Q: The target is a NIPSNAP domain-containing protein: MIYDMRIYDLQPGSVPQYMKAVEEVAIKIRDDYGVKLAGWYYTDIGPLNRIVHIWAYEDYTHFEKAREQVRSDPRWNNEYMPRVRGLAVKQQDMIMKGADFFPGPQ

The starting nanobody, numbered sequentially along its chain, is: EVQLVESGGGVVQPGGSLRLSCAASGFTFSDYWMSWVRQAPGKGPEWVSWISSKGGNTFYADSVKGRFTISRDNSKNTLYLQMNSLRPEDTALYYCARDDDGESPLPPDYSSQGTLVTVSS

The predicted pose of the binder on its target:
């Protein structure tokens, strides 16, 4: 299992709007293609308006395929992306492996 | 070096038409989804349309559906936006962008100047 970790610095005050769009739309779409939420966090103290979210894939073949499926999904393009586009100022991404003691999502 | 150069903007009356072009260089154009983004004075960016890397899938913002048509010619490394039935609210700076990550909420990289479309009577 591999993990795509994304760190976004959002526009001031937009974490609730972003979080609501993720809850209502993005999680289900990703789940339909086997992509599981492994963590979703936002800053309480420190750099404000930062989110850290982590998505689990089976392997790199699934990662490539699922990302193509998600970005081509009409719900993603018509319902999700219009709600979140332009809300981020900065983004960092990394692909990670889980420690053996970490059981993954569930 | 990635370069995107837009052209085809201008001044047009309401109900008129324009065709925007975006010439791409410095990357393998046919591997990337592409977008048209507009920014009206005093507003944030608005994604108006995007197209899959091979051109098989197209998407439009509700504000432009039925009036705008995105297309691409991968042999010429060129993206197009046909804009019909233009309205005053379509007045904006238009620019094209690579869609490197269809999951990213980042604003597009618009280091180029874009092309201005003005719709006025």
């Amino acid at each position: 299992m591999i993990y795509d970790m994304r760190i976004y610095d959002l526009q001031p005050g937009s974490v609730p709007q972003y979080m609501k769009a993720v809850e209502e739309v993005a999680i289900k779409i990703r789940d339909d293609y086997g992509v599981k939420l492994a963590g979703w966090y936002y800053t309480d103290i420190g750099p404000l308006n930062r989110i850290v979210h982590i998505w689990a894939y089976e392997d790199y073949t699934h990662f490539e395929k699922a990302r193509e499926q998600v970005r081509s999904d009409p719900r993603w393009n018509n319902e999700y992306m219009p709600r979140v586009r332009g809300l981020a100022v900065k983004q960092q991404d990394m692909i990670m492996k889980g420690a053996d003691f970490f059981p993954g999502p569930q | 070096e990635v370069q995107l150069v837009e052209s085809g903007g201008g001044v047009v009356q309401p109900g008129g038409s324009l065709r925007l072009s975006c010439a791409a260089s410095g990357f393998t154009f046919s591997d990337y989804w592409m977008s048209w983004v507009r920014q009206a004075p005093g507003k944030g960016p608005e994604w108006v349309s995007w197209i899959s890397s091979k051109g098989g899938n197209t998407f439009y913002a509700d504000s432009v559906k039925g009036r705008f048509t995105i297309s691409r010619d991968n042999s010429k490394n060129t993206l197009y936006l046909q804009m019909n039935s233009l309205r005053p609210e379509d007045t904006a700076l238009y620019y094209c962008a690579r869609d490197d990550d269809g999951e990213s909420p980042l604003p597009p990289d618009y280091s180029s100047q874009g092309t201005l479309v003005t719709v006025s009577s």

A: All structures and binding effects here are computed, not measured.

Q: Is the nanobody replacement Phe59 to Gly tolerated without loss of affinity?

A: No, predicted affinity falls. Phe59 rests against the target's Asn77, and glycine has no side chain to supply that contact. The variant cannot be placed reliably, so this explanation is an inference.

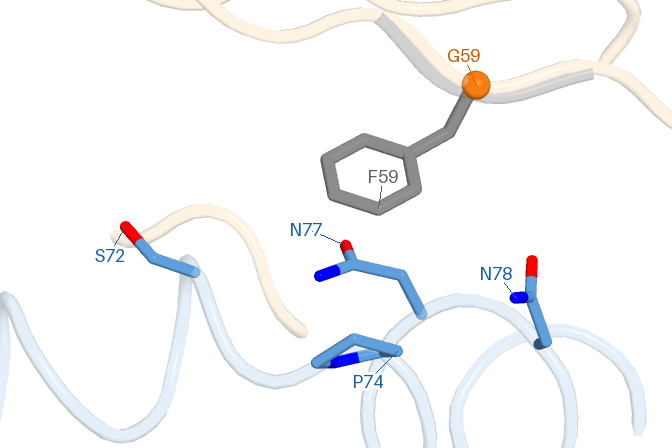
Phe59 to Gly on the parent's pose, with the old side chain gray, the replacement orange, and target residues including Asn77 blue. These views use one predicted model apiece and draw its polar contacts as dashes; the text follows the consensus of the predictions, so the two can differ.

Q: Does Pro105 to His with Leu106 to Tyr improve recognition?

A: No, predicted recognition worsens. Pro105 nestles against target Tyr8, Tyr18, Val84 and Ala88, while Leu106 lies along target Ala88 to Gln91. Larger, more polar rings may fit poorly, though no dependable pose emerges.

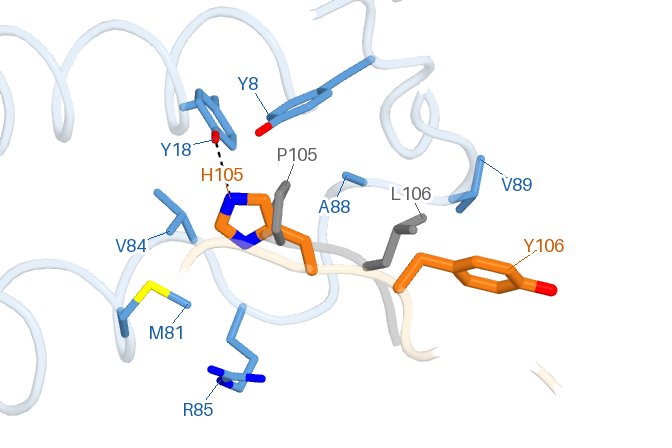
Pro105 to His and Leu106 to Tyr, near target Tyr8, Tyr18 and Ala88.

Q: If Gly102 to Asp were made, would binding suffer?

A: No, modelled binding would improve greatly, and this variant becomes the parent. Asp102 keeps glycine's backbone hydrogen bond to target Trp76, adds salt bridges to Arg6, Arg30 and Arg67, and leans against Arg71. Placing a carboxylate among these target arginines apparently outweighs the contacts lost by the binder's Ser104 and Pro105.

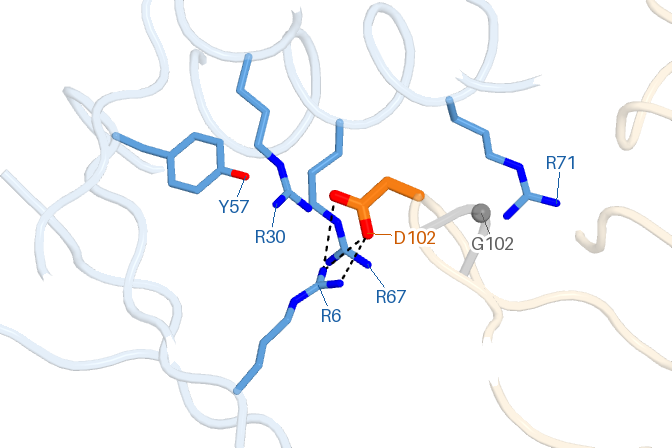
Gly102 to Asp, among target Arg6, Arg30, Arg67 and Arg71.

Q: Estimate whether Asp101 to Tyr with Asp102 to Trp improves, impairs or maintains binding.

A: It likely impairs binding severely. Both aspartates pair with target Arg67, and Asp102 also with Arg6 and Arg30. Neutral aromatics cannot form those salt bridges, and the variant's placement is uncertain.

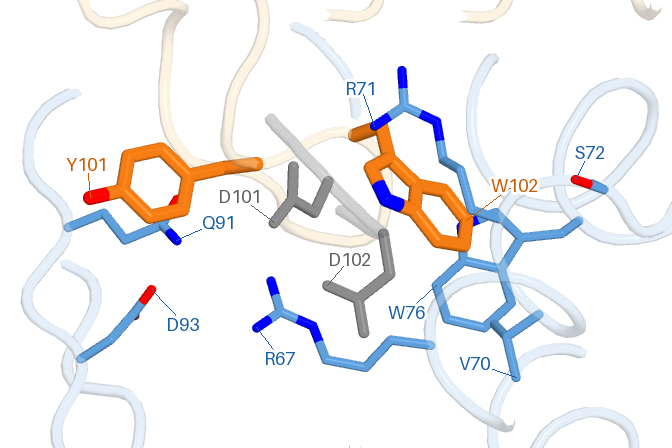
Asp101 to Tyr and Asp102 to Trp on the parent's pose, near target Arg67, Arg71 and Trp76.

Q: Tell me what Asp101 to Glu with Leu106 to Lys does to affinity.

A: It lowers predicted affinity sharply. Glutamate lengthens the acid paired with target Arg67, while lysine puts a positive charge where leucine meets target Lys90. Either could be responsible, and there is no trustworthy pose to consult.

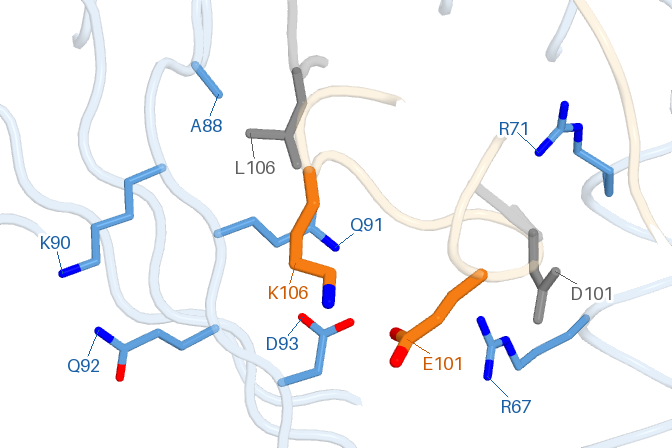
Asp101 to Glu and Leu106 to Lys on the parent's pose, near target Arg67 and Lys90.

Q: Is Asp101 to Lys with Pro107 to Thr tolerated?

A: No, much of the predicted affinity is lost. The salt bridge to target Arg67 disappears, Lys101 only grazes target Arg71, and the binder's Asp102 loses its bonds to Arg30 and Trp76. Position 107 makes little contact either way. Charge repulsion at 101 is plausible, but the replacements are not separated.

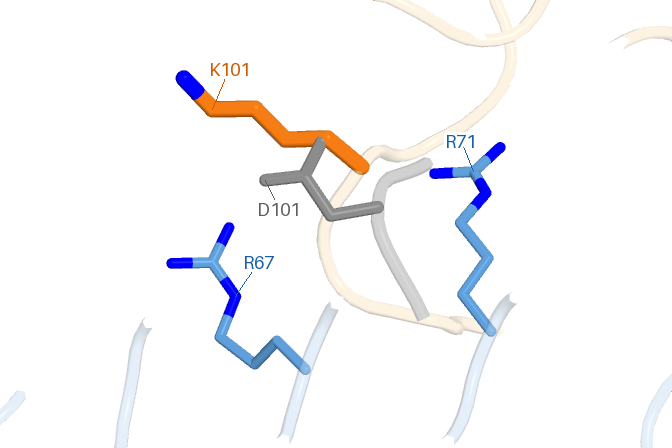
Asp101 to Lys, beside target Arg67 and Arg71.

Q: Does Ser104 to Trp confer improved recognition?

A: No, computed recognition is far worse. Serine just brushes target Met81 and Arg85, so little direct contact is at stake. The loop probably lacks room for tryptophan, although its bound arrangement is unresolved.

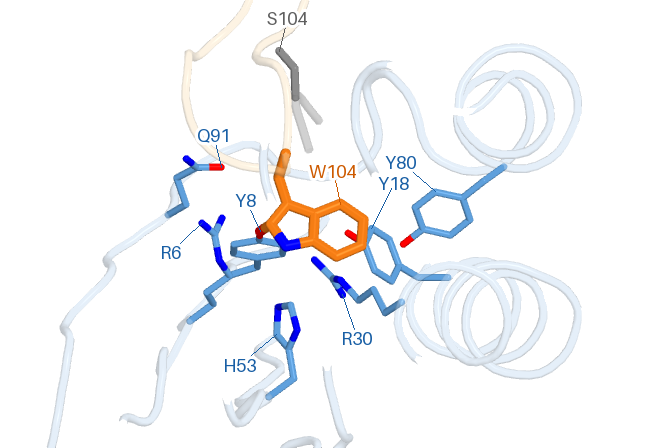
Ser104 to Trp, with target Tyr8, Tyr18 and Tyr80.

Q: Would binding suffer with Asp99 to Trp?

A: Yes, it is predicted to suffer badly. Asp99 pairs with target Arg71 and Arg85. The variant finds no convincing pose, plausibly because a bulky neutral ring cannot balance those charges.

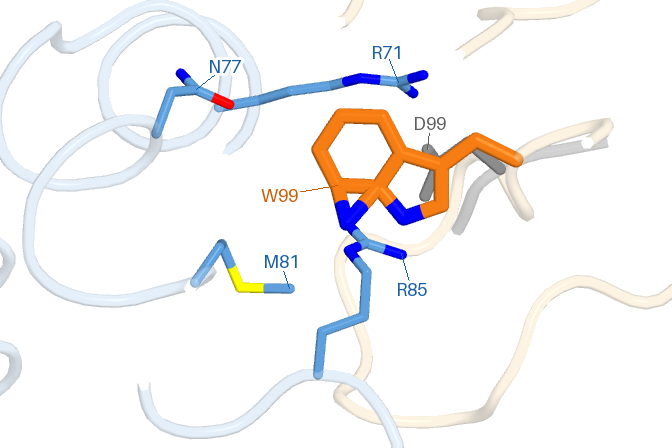
Asp99 to Trp, near target Arg71 and Arg85.

Q: Estimate how Ser104 to Tyr affects binding.

A: It likely impairs it greatly. Another aromatic replaces the lightly engaged serine, and again the complex cannot be modelled with confidence. This supports a size limit at 104.

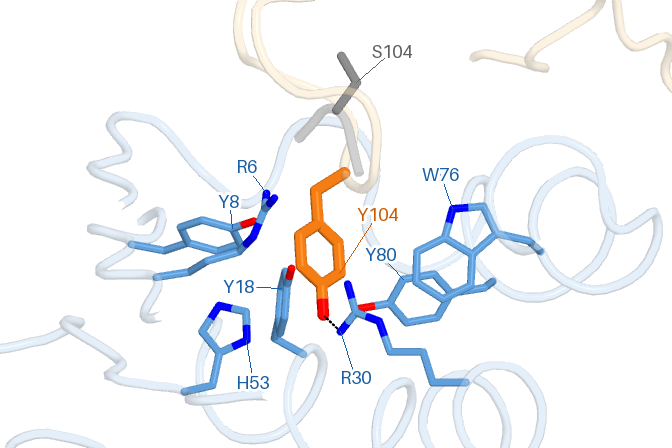
Ser104 to Tyr, with target Tyr18, Trp76 and Tyr80.

Q: What does Ser104 to Gly with Pro105 to Leu do to affinity?

A: It raises predicted affinity, and both replacements join Asp102 in the parent. Leu105 keeps proline's contacts with target Tyr8 and Ala88, reaches Tyr18 and Val84, and extends backbone hydrogen bonding from target Gly86 to Leu87 and Ala88. Gly104 only skims the surface, and salt bridges to target Arg30 and Arg85 are lost. Leucine offers a longer nonpolar side chain and a backbone NH that proline lacks, while glycine may help the loop adjust; neither earns the credit alone.

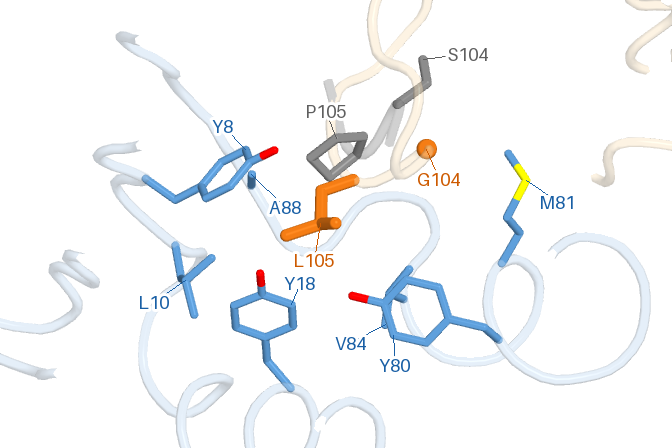
Ser104 to Gly and Pro105 to Leu, near target Tyr8, Tyr18, Val84 and Ala88.

Q: Can the parent tolerate Asn57 to Ser with Phe59 to Leu?

A: No, expected affinity drops steeply. Position 57 stays peripheral, and Leu59 retains contact with target Asn77 while adding Arg71 and Ser72. The binder's tryptophans rearrange their contacts, with Trp50 losing its hydrogen bond to Asn77, but this does not clearly explain so large a drop.

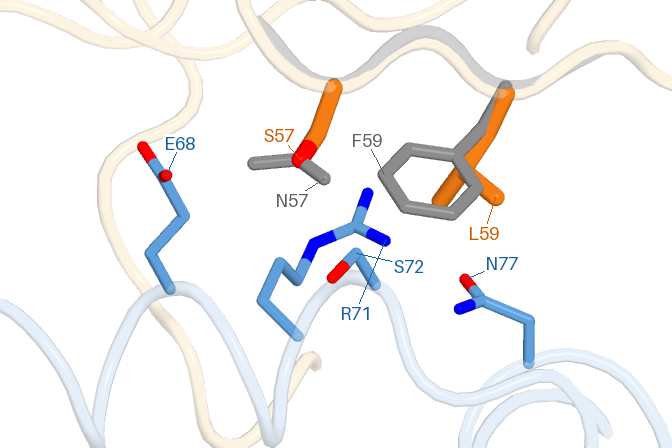
Asn57 to Ser and Phe59 to Leu, with the parent laid onto the new pose, near target Ser72 and Asn77.

Q: Does Asp102 to Gly with Glu103 to Asp improve recognition?

A: No, modelled recognition worsens greatly. Gly102 gives up the bonds to target Arg6, Arg67 and Trp76. The shorter Asp103 still pairs with target Arg6 and Arg30, but trades hydrogen bonds to Tyr18 and Tyr80 for ones to Tyr8 and Trp76. Both replacements may contribute.

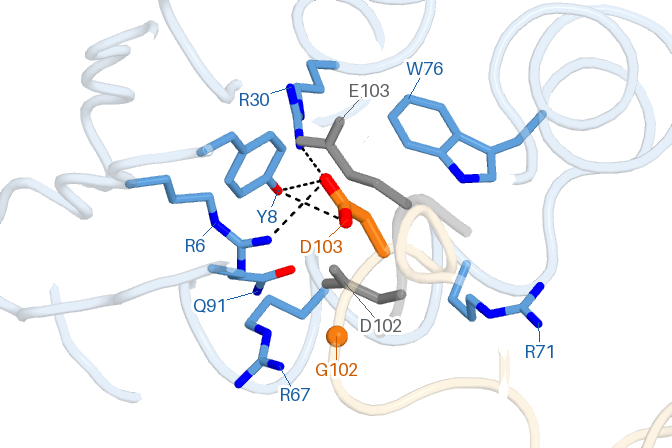
Asp102 to Gly and Glu103 to Asp, among target Arg6, Arg30, Arg67 and Trp76.

Q: If Trp33 to Thr and Asp102 to Trp were made, would binding suffer?

A: Yes, heavily, by prediction. The pair removes a broad ring lying against target Arg71 and Ser72, and an acid paired with target Arg6 and Arg67. Either loss could matter, and the new contacts are uncertain.

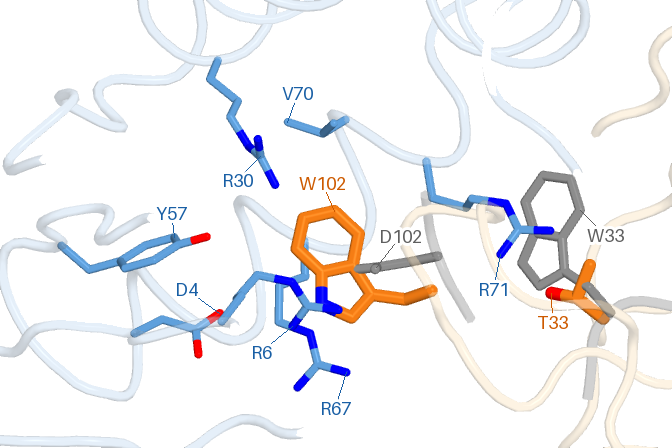
Trp33 to Thr and Asp102 to Trp, near target Arg6, Arg67 and Arg71.

Q: Estimate whether Phe59 to Trp improves, impairs or maintains binding.

A: It likely impairs it. The ring's contact moves from target Asn77 to Pro82, and the binder's Asp99 and Glu103 lose salt bridges to Arg71 and Arg6, respectively. Despite added contacts nearby, the larger ring may nudge the interface out of alignment.

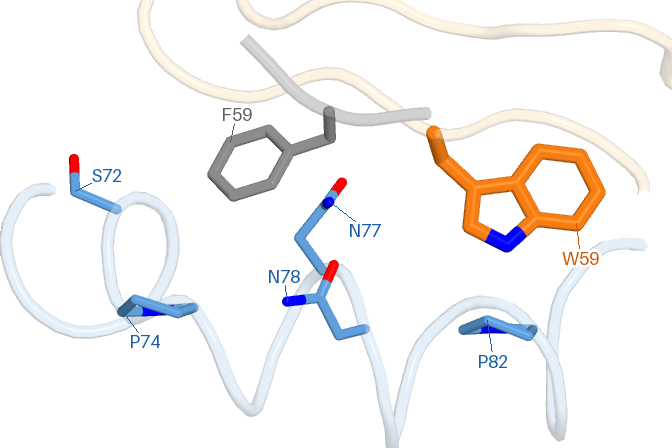
Phe59 to Trp, beside target Asn77 and Pro82.

Q: Tell me what Asp101 to Gly with Leu105 to Phe does to affinity.

A: It lowers computed affinity markedly. Position 101 exchanges a hydrogen bond to target Tyr8 for a backbone one to Trp76. Phe105 leaves target Tyr8, Tyr18 and Val84 for Val89 and Lys90, leucine's backbone bonds go, and the binder shifts. The ring may not fit leucine's site, though glycine could also unsettle the loop.

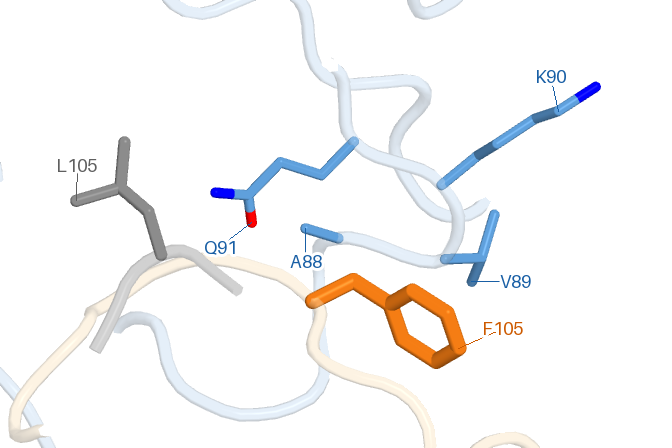
Leu105 to Phe, with the parent laid onto the new pose, along target Ala88 to Gln91.

Q: Is Ser53 to Arg with Asn57 to Ser tolerated without loss of affinity?

A: Yes, predicted affinity even improves, and both are kept. Ser53 has no lasting contact, whereas Arg53 forms a salt bridge with target Glu68. Position 57 loses its faint contact with target Ser72, and the binder's Asp99 and Asp101 regain bridges to Arg85 and Arg67. The new charge pair is a plausible cause, but Arg53 is never tested alone.

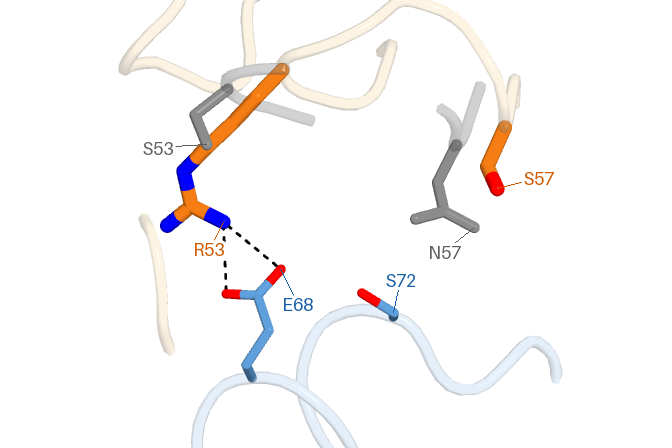
Ser53 to Arg and Asn57 to Ser, near target Glu68 and Ser72.

Q: Which design ranks highest?

A: The one carrying Arg53, Ser57, Asp102, Gly104 and Leu105, which has a confidently modelled interface and is predicted to bind far better than the start: EVQLVESGGGVVQPGGSLRLSCAASGFTFSDYWMSWVRQAPGKGPEWVSWISRKGGSTFYADSVKGRFTISRDNSKNTLYLQMNSLRPEDTALYYCARDDDDEGLLPPDYSSQGTLVTVSS

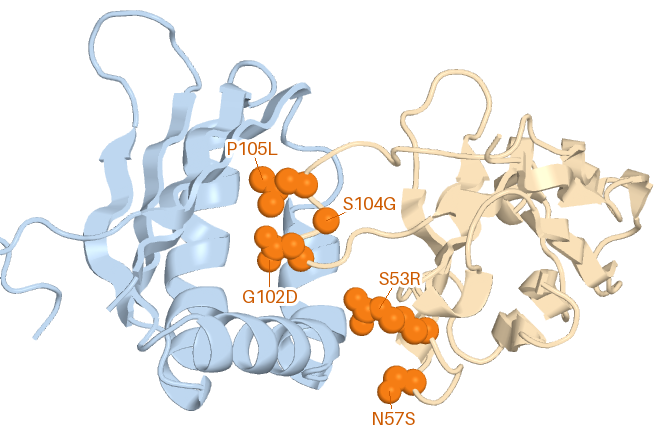
The final complex, with the target pale blue, the binder pale orange and side chains that differ from the start as orange spheres.

Q: What does this target want from a binder?

A: The predictions favor an acidic loop facing the target's arginines. Asp102 has the clearest support, alongside Asp99, Asp101 and Glu103. They also favor a small residue at 104, followed by leucines at 105 and 106, with Leu105 against target Tyr8, Tyr18 and Val84 and its backbone bonded to Gly86 through Ala88. Around that loop, the binder's Trp33, Trp47, Trp50 and Phe59 supply aromatic contacts, and Arg53 complements target Glu68.

They disfavor aromatics at 99 or 104, and either glycine or tryptophan at 59. Judging from paired replacements only, they also argue against losing Asp101 or Asp102, putting lysine at 101 or 106, and placing aromatic rings at 105.